User: I have a nanobody designed against Prp, a ribosomal processing cysteine protease from Spirochaetota.

Target: MIQIRIQTKRNEFVLEVEGHAGLGKKGEDILCASVSGMVQMLELGLLALAGLSEKNIEKKDGFLKLHCFFNQESDVLLKTFILSAKVLERQNPEKIKVFQIEKTVKQ

Starting design: EVQLVESGGGLVQPGGSLRLSCVGSGRKLQYYSVGWYRQAPGQEPEFLARITVLGTATYADSVKGRFTISRDLAKSTVYLQMDYLKPEDTAVYYCNAKRKGQKPEAWGQGTQVTVSS

The two are predicted to dock like this:
């Protein structure tokens, strides 16, 4: 099962994705590739466009954790990722779960 | 921190061509916007060209049509192709790397270009 966890606070977020590269089962390779492509796109966008530092990324086989500050670019990138992830969850409810923990930042 | 090394400078006759290289190490240059500048003795540095992480190039009017900036992401290298060189192009050429959220900007040591008749 692929698990996608988003925790948001004041001016920062933590993203964890697990099970997206380690799925070797038949019939799950397309879904695993889709999630891995989305994660790679997000990671590259955050690194190249949104000021994410490589030091704030933990990466190993089938696991990604990153910690990023919100700015105009990272906010759009994260929202786009969440929208896409929720589409995959709706299409594959037994294989992908999206967990959002939102701590509202007082405005 | 990214470290930058320029190369490809030298002596060339007017009308000639040179290709400068800016090689990044320590960090992947692919996450950086990279620009070229030049400075002649006693003058302020002059912006020449910049290429974004997406490959969009911008040029100073003084070099438009003669200089071309490009990048090879696999080699962590940015190039400045300089054609139709003139004596007024004589300067030390520097590359510069910028990345959102990272300061200060990185600079190379420079490479000398001399155009003499």
């Amino acid at each position: 099962m692929i698990q996608i966890r988003i925790q948001t606070k004041r001016n920062e977020f933590v993203l964890e994705v697990e099970g997206h590269a380690g799925l070797g089962k038949k019939g799950e390779d397309i879904l695993c590739a889709s999630v891995s492509g989305m994660v790679q796109m997000l990671e590259l966008g955050l690194l190249a466009l949104a000021g994410l530092s490589e030091k704030n990324i933990e990466k190993k086989d089938g696991f990604l954790k990153l910690h990023c500050f919100f700015n105009q670019e990272s906010d759009v990138l994260l929202k786009t990722f969440i929208l896409s992830a929720k589409v995959l969850e709706r299409q594959n409810p037994e294989k992908i779960k999206v967990f959002q923990i939102e701590k509202t930042v007082k405005q | 921190e990214v470290q930058l090394v320029e190369s490809g400078g030298g002596l060339v006759q007017p009308g000639g061509s040179l290709r400068l290289s800016c090689v990044g190490s320590g960090r992947k240059l692919q996450y950086y916007s990279v620009g070229w500048y030049r400075q002649a003795p006693g003058q302020e540095p002059e912006f020449l060209a910049r290429i974004t992480v997406l490959g969009t190039a911008t040029y100073a009017d003084s070099v438009k049509g003669r200089f071309t900036i490009s990048r090879d992401l696999a080699k962590s290298t940015v190039y400045l192709q300089m054609d139709y060189l003139k004596p007024e192009d004589t300067a030390v050429y520097y590359c510069n790397a910028k990345r959102k959220g990272q300061k200060p900007e990185a600079w190379g040591q420079g490479t000398q270009v001399t155009v003499s008749s």

How does it sit?

Advisor: It meets a patch of helix and loop through CDR1 and CDR3. Numbering each chain sequentially, binder Tyr31 rests against target Leu44, Leu47, Ala48 and Glu54. Binder Arg99 hydrogen-bonds to the target backbone at Leu47 and Leu52 and forms a salt bridge with Glu54. Binder Lys100 pairs with target Glu73, and binder Arg27 lies near target Lys55. All structures and binding outcomes here are computed, not measured.

User: What does Arg27Thr in CDR1 do?

Advisor: It is predicted to boost binding. Arginine puts a positive charge beside target Lys55, whereas neutral threonine hydrogen-bonds to target Glu54. Less repulsion and the new bond probably both help. This becomes the current lead, on which the next step builds.

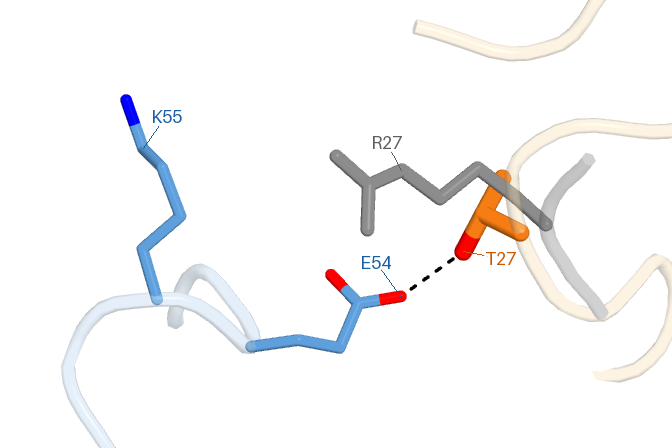
Arg27Thr, with the old side chain gray, the new one orange, and target Glu54 and Lys55 blue. Each close-up shows one of several predicted models, with close polar atoms joined by dashes; the text goes by what most predictions agree on, which may be fewer bonds.

User: And Tyr31Met with Arg99Trp?

Advisor: Together they are predicted to diminish binding greatly. The tyrosine ring and arginine's charged tip both go, and the nanobody has no reliable placement. This step cannot separate the two effects, and neither change is kept.

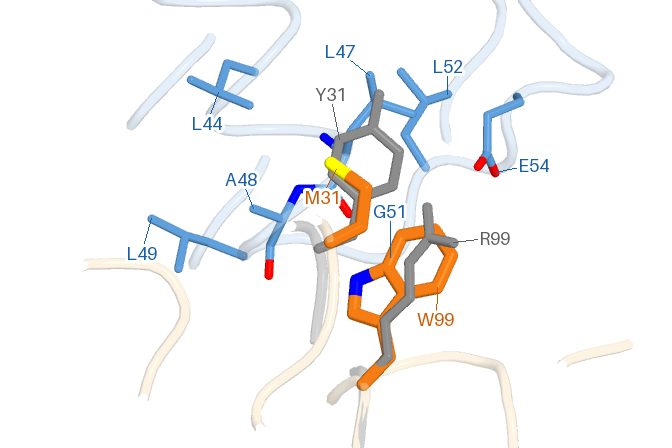
Tyr31Met and Arg99Trp laid onto the earlier pose, near target Leu44, Leu47, Leu52 and Glu54.

User: What about Tyr31Trp?

Advisor: That is predicted to diminish binding, so tyrosine stays. Tryptophan still covers target Leu44, Leu47 and Ala48 and hydrogen-bonds to Glu54, while binder Val53 gains contact with target Ala48. However, target Glu54 loses its hydrogen bond to binder Thr27 and its salt bridge to binder Arg99. The larger ring may shift its neighbours.

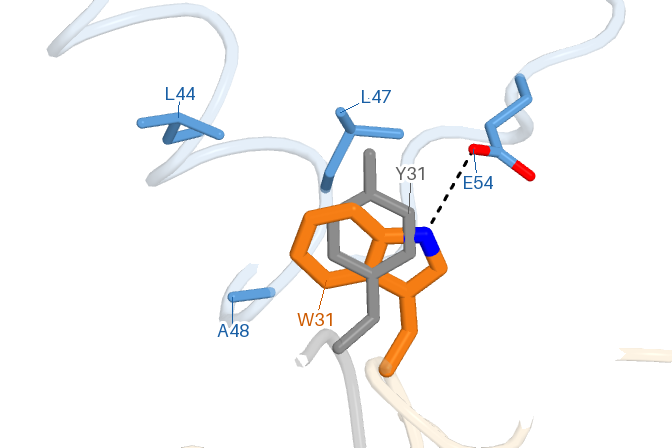
Tyr31Trp beside target Leu44, Leu47, Ala48 and Glu54.

User: And Tyr31Gly?

Advisor: Glycine is predicted to diminish binding sharply and is dropped. No side chain remains to cover the target's leucines, and no dependable bound arrangement emerges. Lost nonpolar contact and a floppier loop are plausible causes.

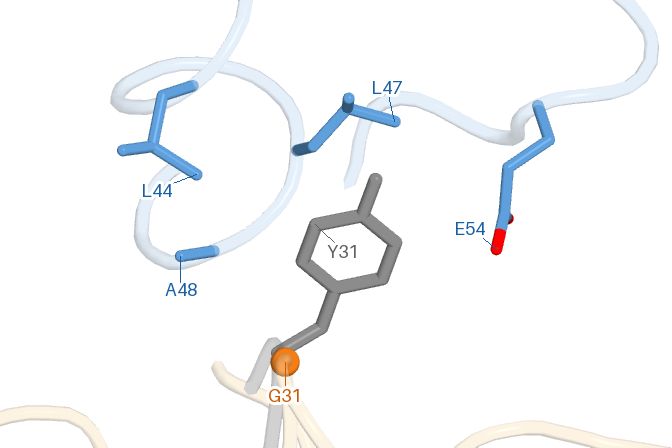
Tyr31Gly laid onto the earlier pose, with target Leu44, Leu47, Ala48 and Glu54.

User: How does Arg99Tyr in CDR3 fare?

Advisor: It is predicted to diminish binding greatly, so the current lead stands. Arginine bonds to the target's backbone and Glu54; with tyrosine, the docking is uncertain. A rigid, neutral ring probably cannot replace a flexible, charged hydrogen-bond donor.

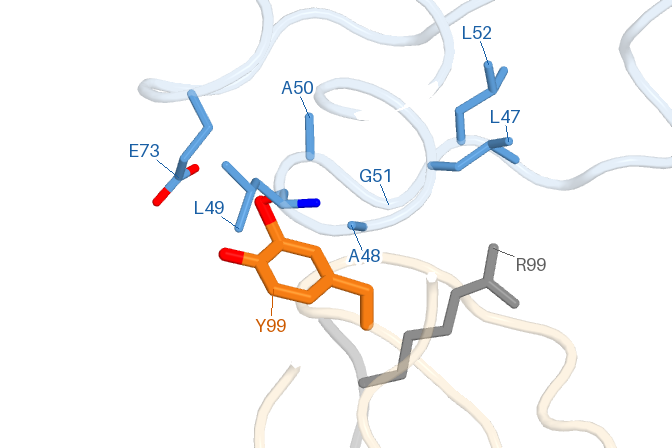
Arg99Tyr with target Leu47 through Leu52 and Glu73.

User: What happens with Tyr31Gly plus Lys100Ala?

Advisor: This pair is predicted to diminish binding severely and is discarded. It removes both the ring and the lysine that pairs with target Glu73, leaving no convincing placement. Tyr31Gly alone already does comparable harm, so this says little about Lys100.

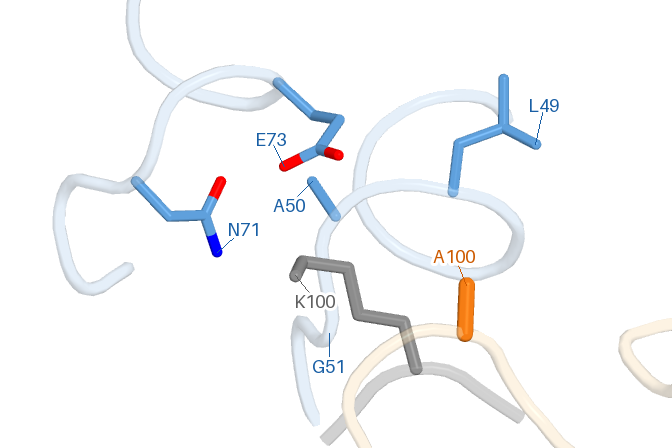
Lys100Ala laid onto the earlier pose, near target Leu49, Ala50, Asn71 and Glu73.

User: And Arg99Ser?

Advisor: Serine is predicted to diminish binding greatly and is not kept. The complex cannot be modelled with confidence. Serine can donate a hydrogen bond, but is probably too short to reach the target backbone at Leu47 and Leu52, and it lacks arginine's charge.

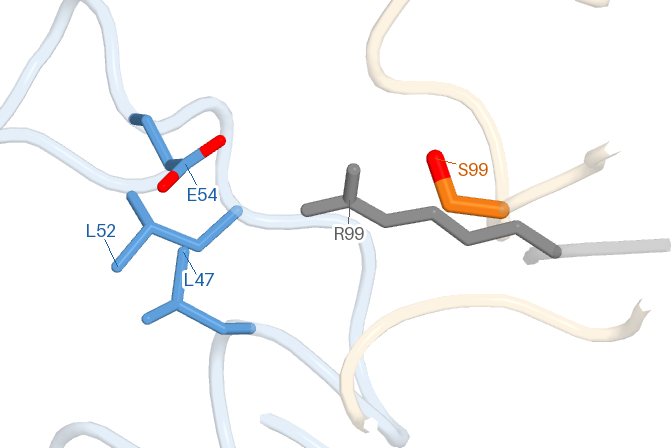
Arg99Ser with target Leu47, Leu52 and Glu54.

User: What does Lys100Thr do?

Advisor: The change is predicted to diminish binding. In the current lead, lysine lies against target Leu49, Ala50 and Glu73, forming a salt bridge with the last. Threonine still touches Leu49 and Ala50 and adds a hydrogen bond to the Leu49 backbone, but that apparently does not repay the lost charge pair. Lysine stays.

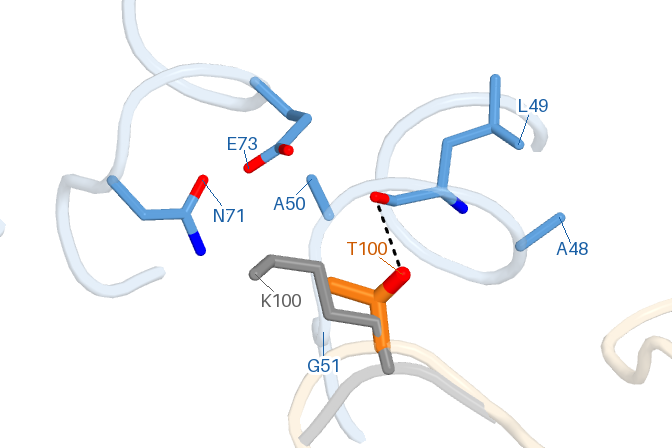
Lys100Thr with target Leu49, Ala50, Asn71 and Glu73.

User: How about Val53Phe in CDR2, with Arg99Asn?

Advisor: They are predicted to diminish binding steeply, and both are dropped. Valine only grazes target Ala48 and Leu49, and the variant has no trustworthy placement to compare. Earlier steps make the loss of arginine's bonds the likely cause, but phenylalanine's own effect is unknown.

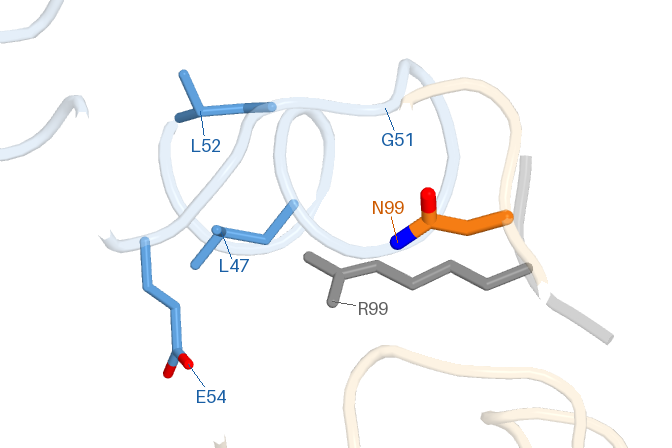
Arg99Asn with target Leu47, Gly51, Leu52 and Glu54.

User: And Val53Gln?

Advisor: Glutamine is predicted to boost binding. Where valine hardly reaches the target, the longer, polar side chain hydrogen-bonds to the backbone of Ala48. Binder Gln30 also settles against target Leu44, which may contribute. The current lead now carries Thr27 and Gln53.

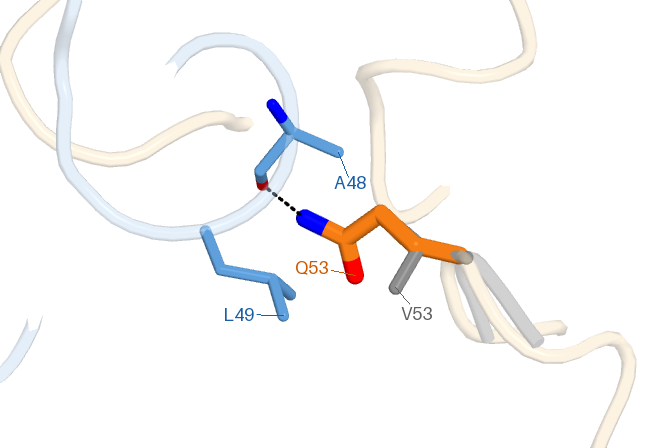
Val53Gln beside target Ala48 and Leu49.

User: What about Lys28Arg with Tyr31Ile, both in CDR1?

Advisor: The combination is predicted to diminish binding and is set aside. Arg28 gains a salt bridge with target Glu43, where lysine has no stable contact. Isoleucine, though, keeps target Leu47 and Ala48 while losing Leu44 and Glu54. Binder Arg99 also loses its salt bridge, and binder Lys100 its contact with target Asn71. Reduced coverage at position 31 is a plausible cause, though not isolated here.

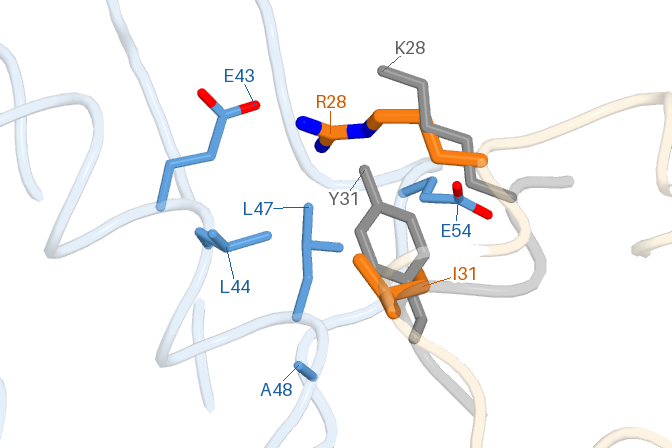
Tyr31Ile and Lys28Arg with target Glu43, Leu44, Leu47, Ala48 and Glu54.

User: And Lys28Arg with Arg99Lys?

Advisor: This step is predicted to boost binding, and both changes join the current lead. Lys99 keeps the hydrogen bonds to the target backbone at Leu47 and Leu52, without the Glu54 salt bridge. Binder position 28 makes no lasting contact before or after. The contacts do not explain the gain, and neither change can be credited alone, but that salt bridge appears dispensable.

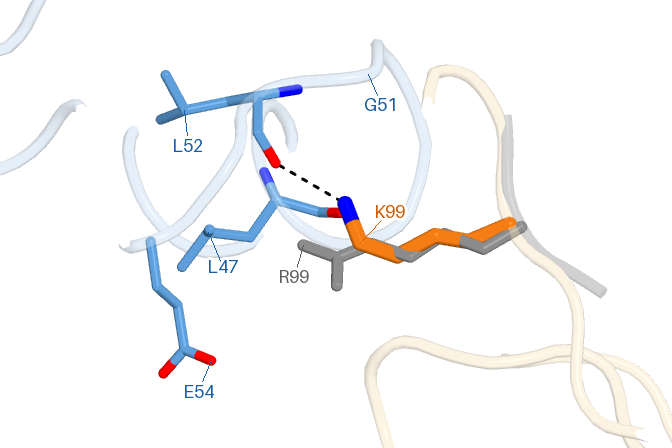
Arg99Lys with target Leu47, Gly51, Leu52 and Glu54.

User: What do Gln53Val and Lys99Arg do together?

Advisor: They are predicted to diminish binding greatly, so the current lead holds. Arginine regains the salt bridge with target Glu54, and binder Lys100 picks up target Leu49, but valine gives up the backbone bond to target Ala48. This fits the earlier benefit of glutamine, although both reversals may matter.

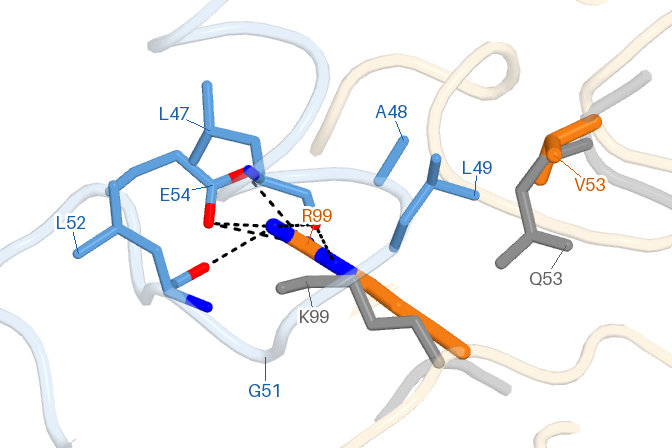
Lys99Arg and Gln53Val with target Leu47, Ala48, Leu49, Leu52 and Glu54.

User: And Lys99Ala with Gly101Ala?

Advisor: These CDR3 changes are predicted to diminish binding sharply and are not kept. No reliable complex emerges. Alanine's side chain cannot make lysine's bonds to the target backbone, which may be explanation enough. Binder Gly101 only brushes target Gly51, and its role remains unresolved.

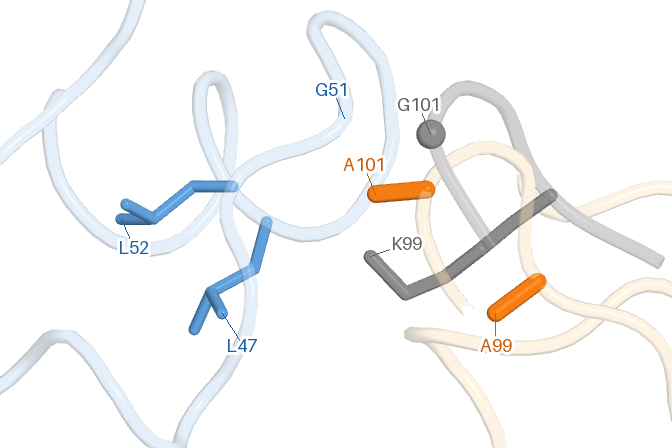
Lys99Ala and Gly101Ala with target Leu47, Gly51 and Leu52.

User: How does Gln30Asp in CDR1 fare?

Advisor: Aspartate is predicted to diminish binding, so glutamine stays. Glutamine rests on target Leu44, while aspartate only skims target Leu44 and Ala48. A short, charged side chain may suit this nonpolar surface poorly.

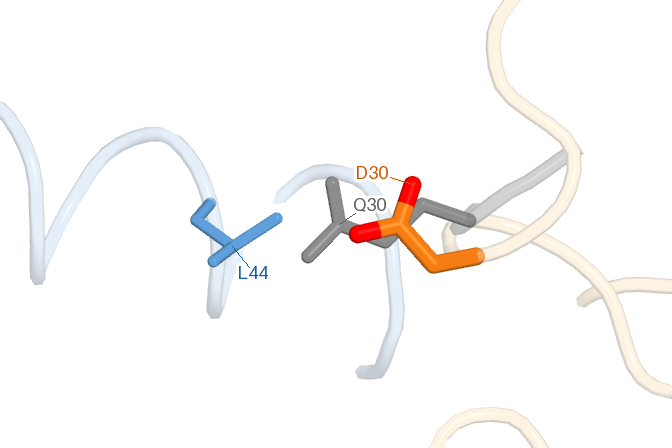
Gln30Asp beside target Leu44.

User: And Gln30Glu?

Advisor: Binding is predicted to stay about the same, and the current lead is retained. Glutamate also makes only glancing contact with target Leu44 and Ala48, so neither negative charge nor lost packing alone explains the aspartate result. Glutamate's extra length may let its charge sit more comfortably.

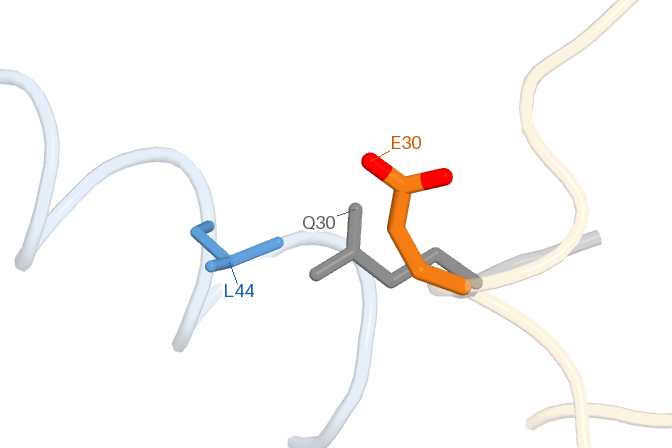
Gln30Glu beside target Leu44.

User: Which design comes out best?

Advisor: The one carrying Arg27Thr, Lys28Arg, Val53Gln and Arg99Lys. Together these are predicted to boost binding greatly over the start, with moderate confidence in the modelled interface.

Final design: EVQLVESGGGLVQPGGSLRLSCVGSGTRLQYYSVGWYRQAPGQEPEFLARITQLGTATYADSVKGRFTISRDLAKSTVYLQMDYLKPEDTAVYYCNAKKKGQKPEAWGQGTQVTVSS

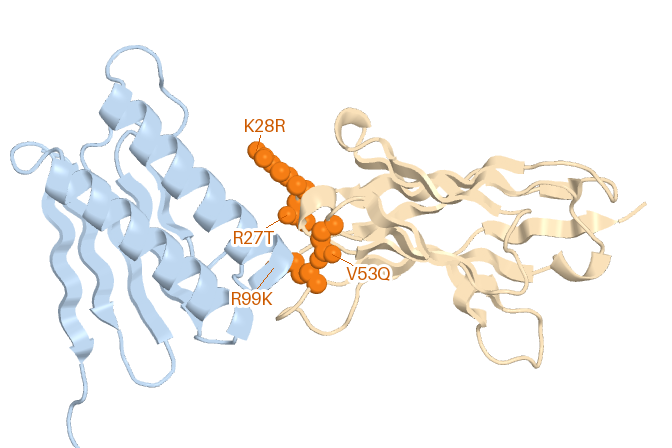
The final complex, with the target pale blue, the binder pale orange and side chains that differ from the start as orange spheres.

User: What does this target want from a binder?

Advisor: The predictions favor covering its nonpolar patch at Leu44, Leu47 and Ala48 while hydrogen-bonding to the nearby backbone. On the binder, that means tyrosine at 31, a long, positive donor such as lysine at 99, and glutamine at 53. They also favor lysine at 100 to pair with target Glu73, small, neutral threonine at 27 to bond with target Glu54, and glutamine or glutamate at 30.

They disfavor arginine at 27 beside target Lys55, aspartate at 30, smaller or bulkier residues at 31, and uncharged replacements at 99 or 100. An added salt bridge is no guarantee of better predicted binding when packing or backbone hydrogen bonds are lost with it.